# Minibinder design review: molybdenum cofactor guanylyltransferase

The target was bacterial molybdenum cofactor guanylyltransferase.

Target sequence: MKNEKVNVGIVLAGGRSSRFGEPKAFFQDEATGKTWVELTVSKLLPLCDMVFVSANHENHSKLVALFVAEPSIEIIPDQTAFSEFGPLGGIYAVMVEANAYQKANFLVLPVDMPFLTPKEIGRLADYPNHFAKTAQANHYLVANIPYSREVLHHLLQDEQHRVRALLEKLHTKPLAFEEDAPFRNINHQNELF

Starting binder sequence: SMTKEEQKKEIERLEDRVEALEIKLGFLAKRHNSVKDMYIETGKKVEADPGSEELRAEFAKAAGAVIINAAKYTKQYFIKKEYKKMLAEVKAL

Modelled complex:
């Protein structure tokens, strides 16, 4: 007998742009003409009932406009109290809005790993409470986690900023991937040229 | 025929699926009001500046979003209805 668990996507689009020159979420892939946030969402939608895009205050309205015709996508701004907590604050804001999905897998992806494919994401979806690990690194922002609003709230109240702290509290296990290349993140504009 | 353990797991699966569809319909219902408001607002902008190609494109996009959201809602509503029927049948075993 098979058990099918509902998947919900979280796309981390709230990063600051100070070192990249422009917001990473809106950087356009030359081959497709699509933004990194669109590419990331498109990889999650086939697996997920809903995809929530974590936004900061500056990019929220642009993200809303970008996805206005996509019914299964919601743009979630940081909560005021936790707006300076980076990805951890973004995940919390999503889980507050997604509180009805308490039994779902939450598939977390950043926008700055444009080389991730449906293969890696599909495998991650099969392993509840795991984060991606390659020989080169632990990719704590590439994870399948349970609903964890209360844990997140406590961490944020304790002024924790690191997603790793969440994963430690959840006892999230590593899922090994043989190839590093799909997990390459782009942090400087010169890496694209 | 199902064992009692298989029936219990199937009931749980179907209940989880119905709950997820109710949640999704709730989001789609809220979105319907939002895209309808955008349609009205962009329509008013076009009336105020009828020569603007940019505003007409904005209005057309909002109109499309209303149609797409309503179609998605209808599809998900009937999928939920089918799951509720299946759930009732499994419970009657």
């Amino acid at each position: 007998m098979k058990n099918e668990k509902v998947n919900v996507g979280i796309v981390l689009a709230g990063g600051r742009s100070s070192r990249f020159g422009e917001p990473k979420a809106f950087f356009q892939d030359e081959a497709t003409g699509k933004t990194w946030v669109e590419l990331t969402v498109s990889k999650l939608l086939p697996l997920c009932d809903m995809v929530f895009v974590s936004a900061n205050h500056e990019n929220h309205s642009k993200l809303v406009a970008l996805f206005v015709a996509e019914p299964s996508i919601e743009i979630i701004p940081d909560q005021t109290a936790f707006s300076e907590f980076g990805p951890l604050g973004g995940i919390y804001a999503v889980m507050v809005e997604a509180n009805a999905y308490q039994k779902a897998n939450f598939l977390v992806l950043p926008v700055d790993m444009p080389f991730l494919t449906p293969k890696e994401i599909g495998r991650l979806a099969d392993y509840p409470n795991h984060f991606a690990k390659t020989a080169q690194a632990n990719h704590y922002l590439v994870a399948n986690i349970p609903y964890s609003r209360e844990v997140l709230h406590h961490l944020l109240q304790d002024e924790q900023h690191r997603v790793r702290a969440l994963l430690e509290k959840l006892h999230t296990k590593p899922l090994a991937f043989e190839e590093d290349a799909p997990f390459r993140n782009i942090n400087h504009q010169n890496e694209l040229f | 025929s199902m064992t009692k353990e298989e029936q219990k797991k199937e009931i749980e699966r179907l209940e989880d699926r119905v709950e997820a569809l109710e949640i999704k319909l709730g989001f789609l219902a809220k979105r319907h009001n939002s895209v309808k408001d955008m349609y009205i607002e962009t329509g008013k902008k076009v009336e105020a500046d009828p020569g603007s190609e940019e505003l007409r494109a904005e209005f057309a996009k909002a109109a499309g979003a209303v149609i797409i959201n309503a179609a998605k809602y209808t599809k998900q509503y009937f999928i939920k209805k089918e799951y509720k029927k299946m759930l009732a049948e499994v419970k009657a075993l």

All structures and binding outcomes here were predicted, not measured.

## 1. Arginine 31 to lysine

With binder arginine 31 changed to lysine, predicted affinity came out far ahead of the start. On helix 1, lysine kept hydrogen bonds to the backbone of target Phe67, Glu70 and Ile73, and exchanged the bond to Val68 for packing. Binder Val35 also reached target Val68, suggesting that the smaller cation allowed a closer fit. This mutant became the running best.

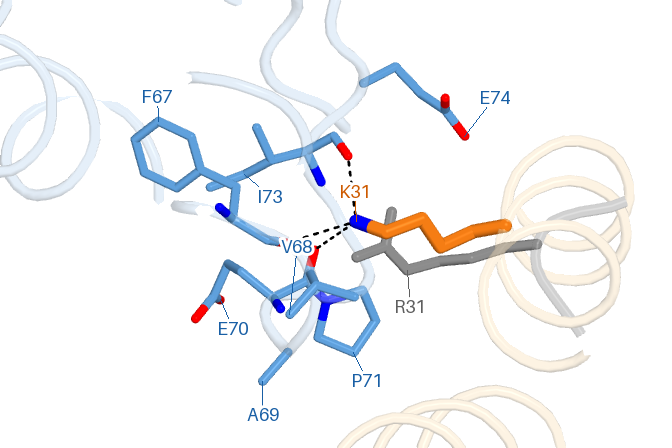
Arginine 31 to lysine, with the old side chain gray, the new one orange and target residues, including Phe67, Glu70 and Ile73, blue. Each close-up shows one of several predicted models, with close polar atoms joined by dashes; a bond that most other predictions lack is treated as absent in the text.

## 2. Isoleucine 23 to methionine

Modeling suggested that, on changing isoleucine 23 to methionine, the binder lost much affinity. Both side chains lay against target Ala100 and Tyr101 from helix 1, so the contacts did not explain the loss. Isoleucine stayed.

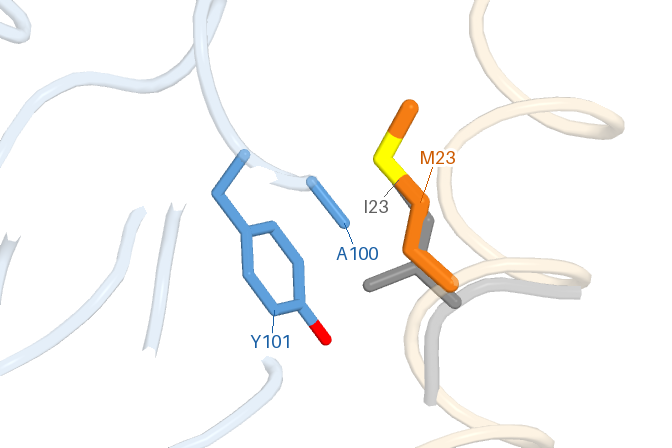
Isoleucine 23 to methionine, beside target Ala100 and Tyr101.

## 3. Lysine 24 to leucine

For lysine 24 to leucine, on helix 1, the computed verdict was severely impaired binding. Leucine still touched target Met50 but gave up lysine's packing and backbone hydrogen bond with Asp49. Binder Lys31 and Val35 also lost contacts around target Phe67 and Val68, hinting that the branched side chain shifted the helix. The mutation was dropped.

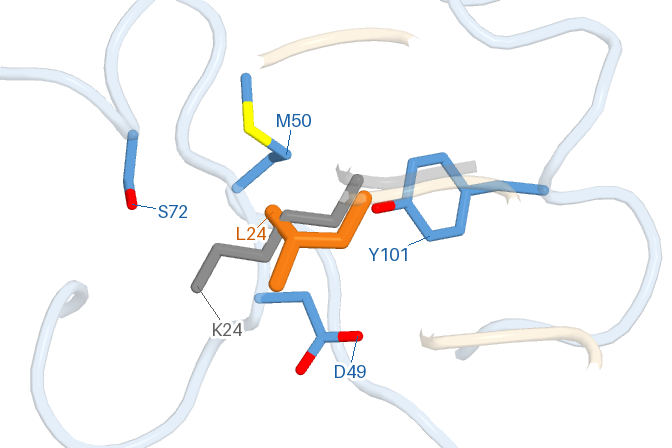
Lysine 24 to leucine, near target Asp49 and Met50.

## 4. Lysine 31 to isoleucine

The predicted effect of lysine 31 to isoleucine on binding was strongly unfavorable. The binder could not be placed reliably, plausibly because a hydrocarbon side chain cannot donate lysine's hydrogen bonds to the target backbone. Lysine was retained.

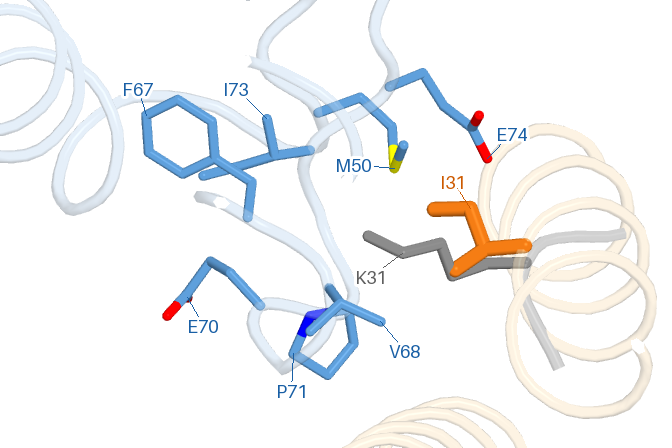
Lysine 31 to isoleucine, overlaid on the earlier pose beside target Phe67, Glu70 and Ile73.

## 5. Lysine 24 to methionine

With lysine 24 changed to methionine, modeled binding appeared enhanced. Methionine rested against target Asp49, without lysine's backbone hydrogen bond or Met50 contact. Since leucine had also lost that bond, the difference may have lain in methionine's flexible, unbranched shape. This mutant became the running best.

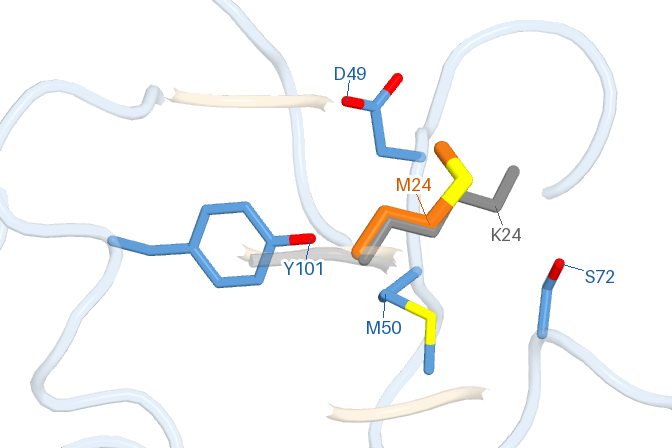
Lysine 24 to methionine, near target Asp49 and Met50.

## 6. Lysine 72 to glycine

The predicted affinity of the lysine 72 to glycine mutant fell far behind the running best. Lysine had leaned on target Pro71 from helix 2, and no dependable complex emerged without it. Glycine removed that side chain and may also have loosened the helix, and it was not kept.

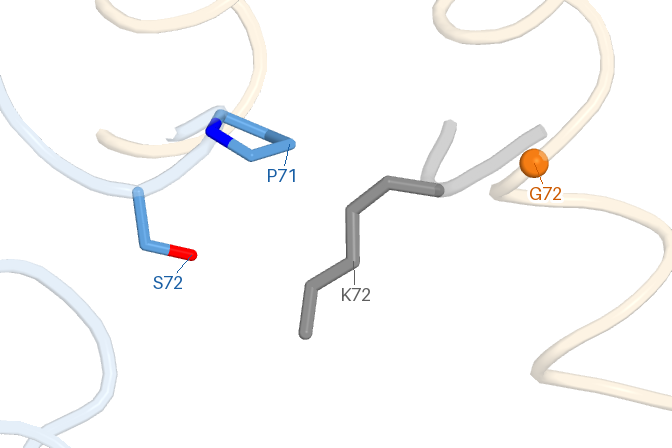
Lysine 72 to glycine, overlaid on the earlier pose beside target Pro71 and Ser72.

## 7. Isoleucine 23 to alanine

Modeling indicated that, on changing isoleucine 23 to alanine, the binder roughly retained its affinity. Alanine still met target Ala100 and Tyr101, and the backbone of binder Met24 gained a hydrogen bond to that tyrosine. Bulk therefore seemed unnecessary here, although the running best kept isoleucine.

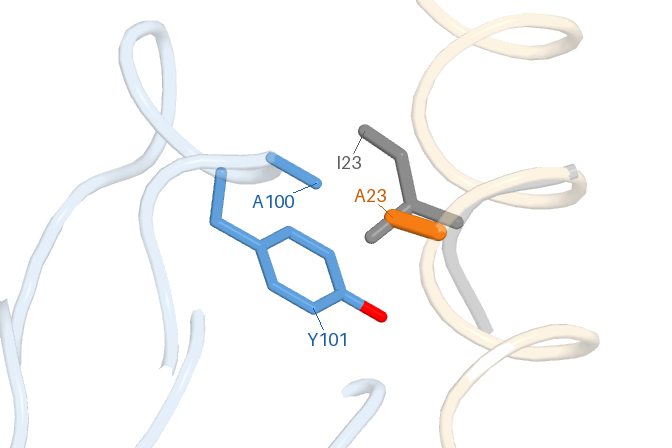
Isoleucine 23 to alanine, beside target Ala100 and Tyr101.

## 8. Methionine 24 to arginine

When methionine 24 was changed to arginine, the prediction was much weaker binding. Arginine preserved the packing against target Asp49 and added a salt bridge to it. However, binder Arg17 lost its own bridge to that aspartate, and binder Ala20 left target Val6. The arginines may have competed for one carboxylate. Methionine stayed.

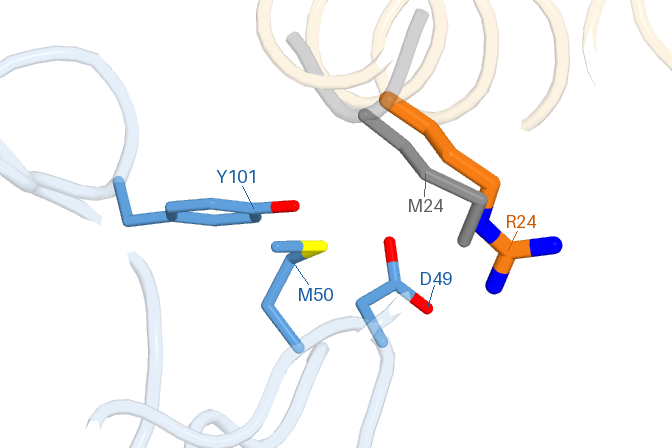
Methionine 24 to arginine, near target Asp49 and Met50.

## 9. Lysine 61 to tyrosine

Lysine 61 to tyrosine, on helix 2, had an unfavorable computed effect on binding. The ring maintained contact with target Val68 and added Ala69, but the hydrogen bond to the backbone of target Ala65 disappeared. The extra packing apparently did not compensate, and lysine remained.

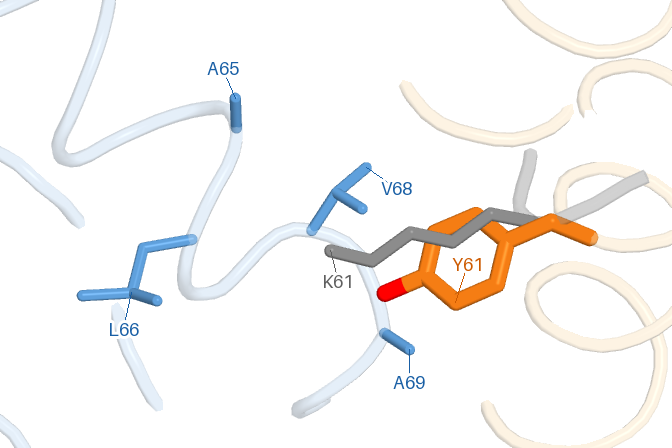
Lysine 61 to tyrosine, beside target Ala65, Val68 and Ala69.

## 10. Glutamate 19 to serine

With glutamate 19 changed to serine, predicted binding appeared diminished. Glutamate had formed a salt bridge from helix 1 to target Lys103, whereas the short, neutral serine found no lasting partner. The charge pair probably contributed, and glutamate was kept.

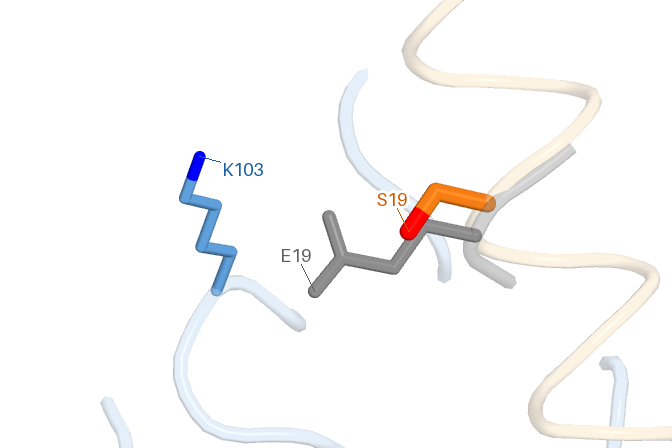
Glutamate 19 to serine, near target Lys103.

## 11. Arginine 17 to tyrosine

Set against the running best, the arginine 17 to tyrosine mutant came out far behind in computed affinity. Its placement on the target was uncertain, possibly because a neutral ring could not replace the salt bridge from helix 1 to target Asp49. Arginine stayed.

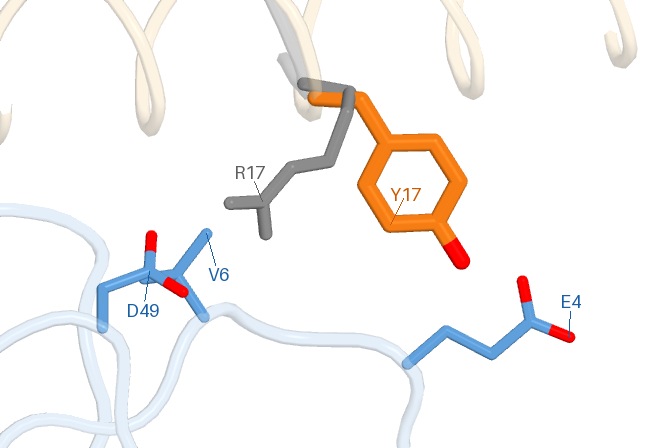
Arginine 17 to tyrosine, overlaid on the earlier pose near target Glu4, Val6 and Asp49.

## 12. Alanine 20 to methionine

Modeling suggested that changing alanine 20 to methionine cost the binder affinity. Either residue touched target Val6 from helix 1, so the contacts offered no explanation, though crowding was possible. Alanine was retained.

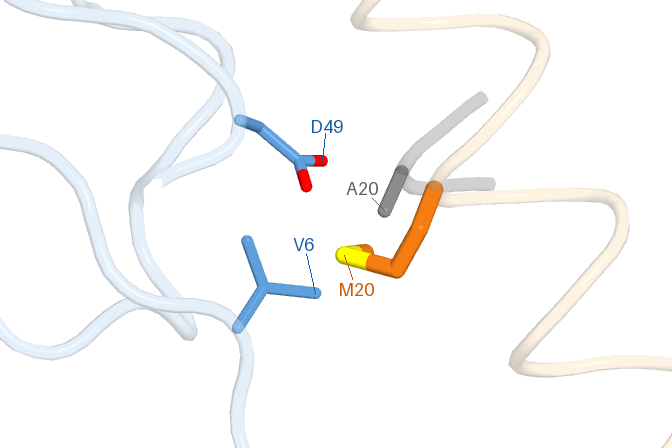
Alanine 20 to methionine, beside target Val6 and Asp49.

## 13. Isoleucine 23 to methionine

When isoleucine 23 to methionine was introduced alongside binder Met24, the predicted verdict was again severely impaired binding. Contact with target Ala100 and Tyr101 persisted, but binder Glu19 lost its salt bridge to target Lys103. Given that alanine was tolerated, methionine was perhaps too long. The mutation was dropped.

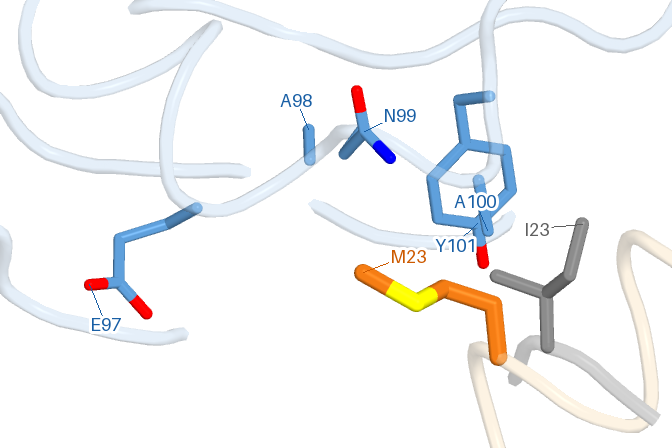
Isoleucine 23 to methionine, with target Glu97 through Tyr101.

## 14. Phenylalanine 27 to methionine

The modeled effect of phenylalanine 27 to methionine on binding was unfavorable. From helix 1, methionine still reached target Met50, Phe52 and Tyr101, but no longer Glu97. A broad, rigid ring probably covered this partly aromatic patch better, and phenylalanine stayed.

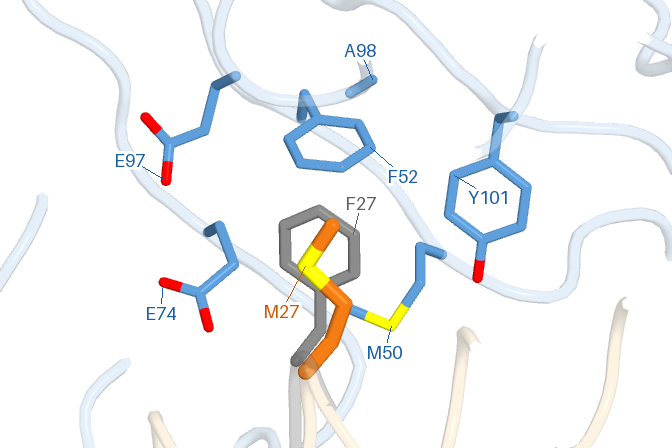
Phenylalanine 27 to methionine, among target Met50, Phe52, Glu97 and Tyr101.

## 15. Isoleucine 68 to leucine

With isoleucine 68 changed to leucine on helix 2, computed binding appeared greatly diminished. Isoleucine had sat against target Pro71, while leucine only grazed it and Ala69. Binder Val35 also parted from target Val68, and binder Asn69 from target Pro71. Since the two side chains are equal in size, the branch position likely mattered. Isoleucine remained.

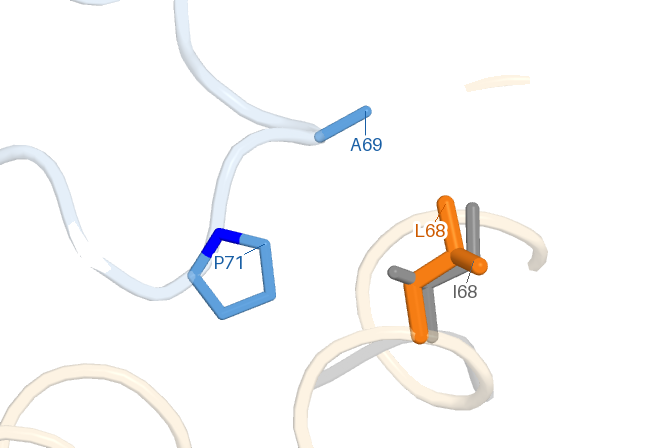
Isoleucine 68 to leucine, beside target Ala69 and Pro71.

## 16. Alanine 62 to leucine

The predicted affinity of the alanine 62 to leucine mutant came out ahead of the running best. Alanine had made no consistent contact from helix 2, but leucine reached target Val68, presumably burying more nonpolar surface. Binder Met24 also gained contact with target Met50. This mutant became the running best.

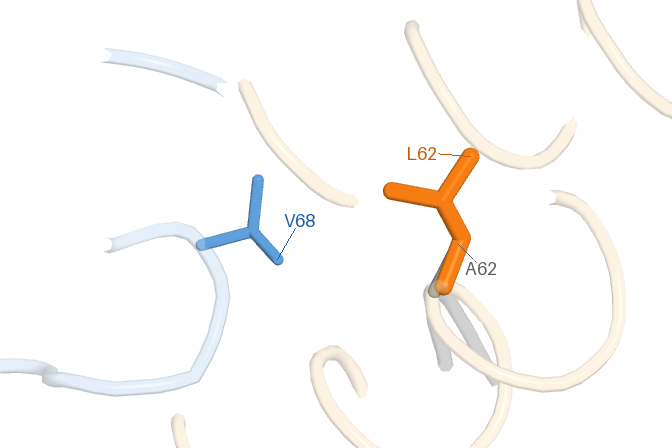
Alanine 62 to leucine, beside target Val68.

## 17. Lysine 31 to aspartate

Modeling suggested that, on changing lysine 31 to aspartate, the binder lost much of its affinity. No trustworthy bound arrangement was found. Lysine had bonded to the backbone of target Phe67, Glu70 and Ile73 while touching Val68 and Pro71, and a short, negative side chain would probably repel those carbonyl oxygens. Lysine was kept.

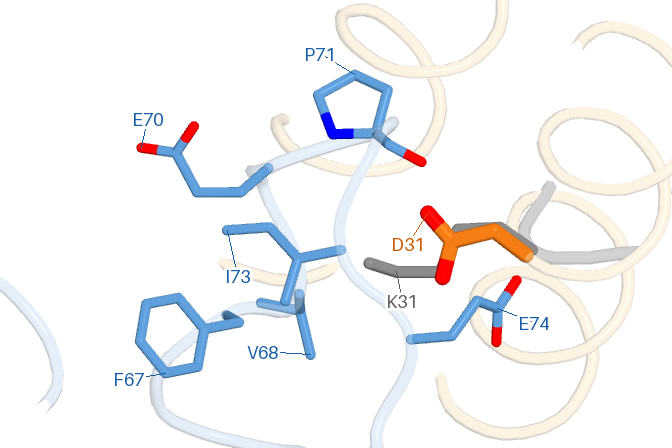
Lysine 31 to aspartate, overlaid on the earlier pose near target Phe67, Glu70 and Ile73.

## The best design

The best design combined arginine 31 to lysine, lysine 24 to methionine and alanine 62 to leucine, and was predicted to bind far better than the start.

Final sequence: SMTKEEQKKEIERLEDRVEALEIMLGFLAKKHNSVKDMYIETGKKVEADPGSEELRAEFAKLAGAVIINAAKYTKQYFIKKEYKKMLAEVKAL

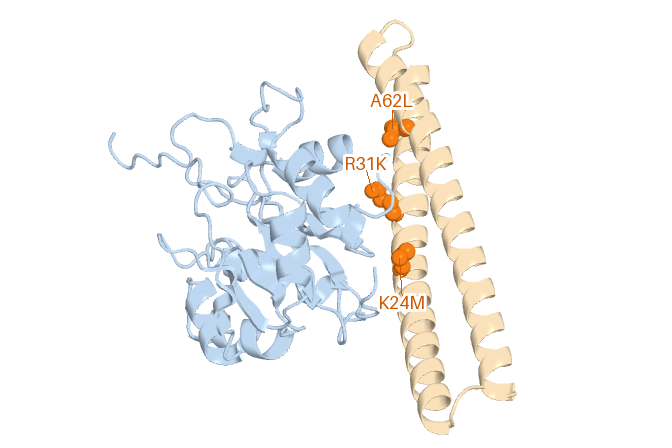
The final complex, with the target pale blue, the binder pale orange and the side chains changed from the start as orange spheres.

## What the predictions favored

The predictions favored a close fit around the target's Phe67 to Ile73 stretch. Binder Lys31 donated hydrogen bonds to its backbone and far outperformed arginine, isoleucine and aspartate. Binder Leu62 covered target Val68, binder Ile68 and Lys72 met target Pro71, and binder Lys61 bonded to the backbone of nearby target Ala65.

Along helix 1, the preferred binder residues were aromatic Phe27 against target Met50, Phe52 and Tyr101, neutral and unbranched Met24 against target Asp49 and Met50, and small Ala20 against target Val6. Position 23 accepted isoleucine or alanine. Complementary charges were also favored, with binder Arg17 facing target Asp49 and binder Glu19 facing target Lys103.

The predictions argued against removing those salt bridges, and against methionine at binder positions 20, 23 or 27, leucine at 24 or 68, arginine at 24, tyrosine at 61 and glycine at 72.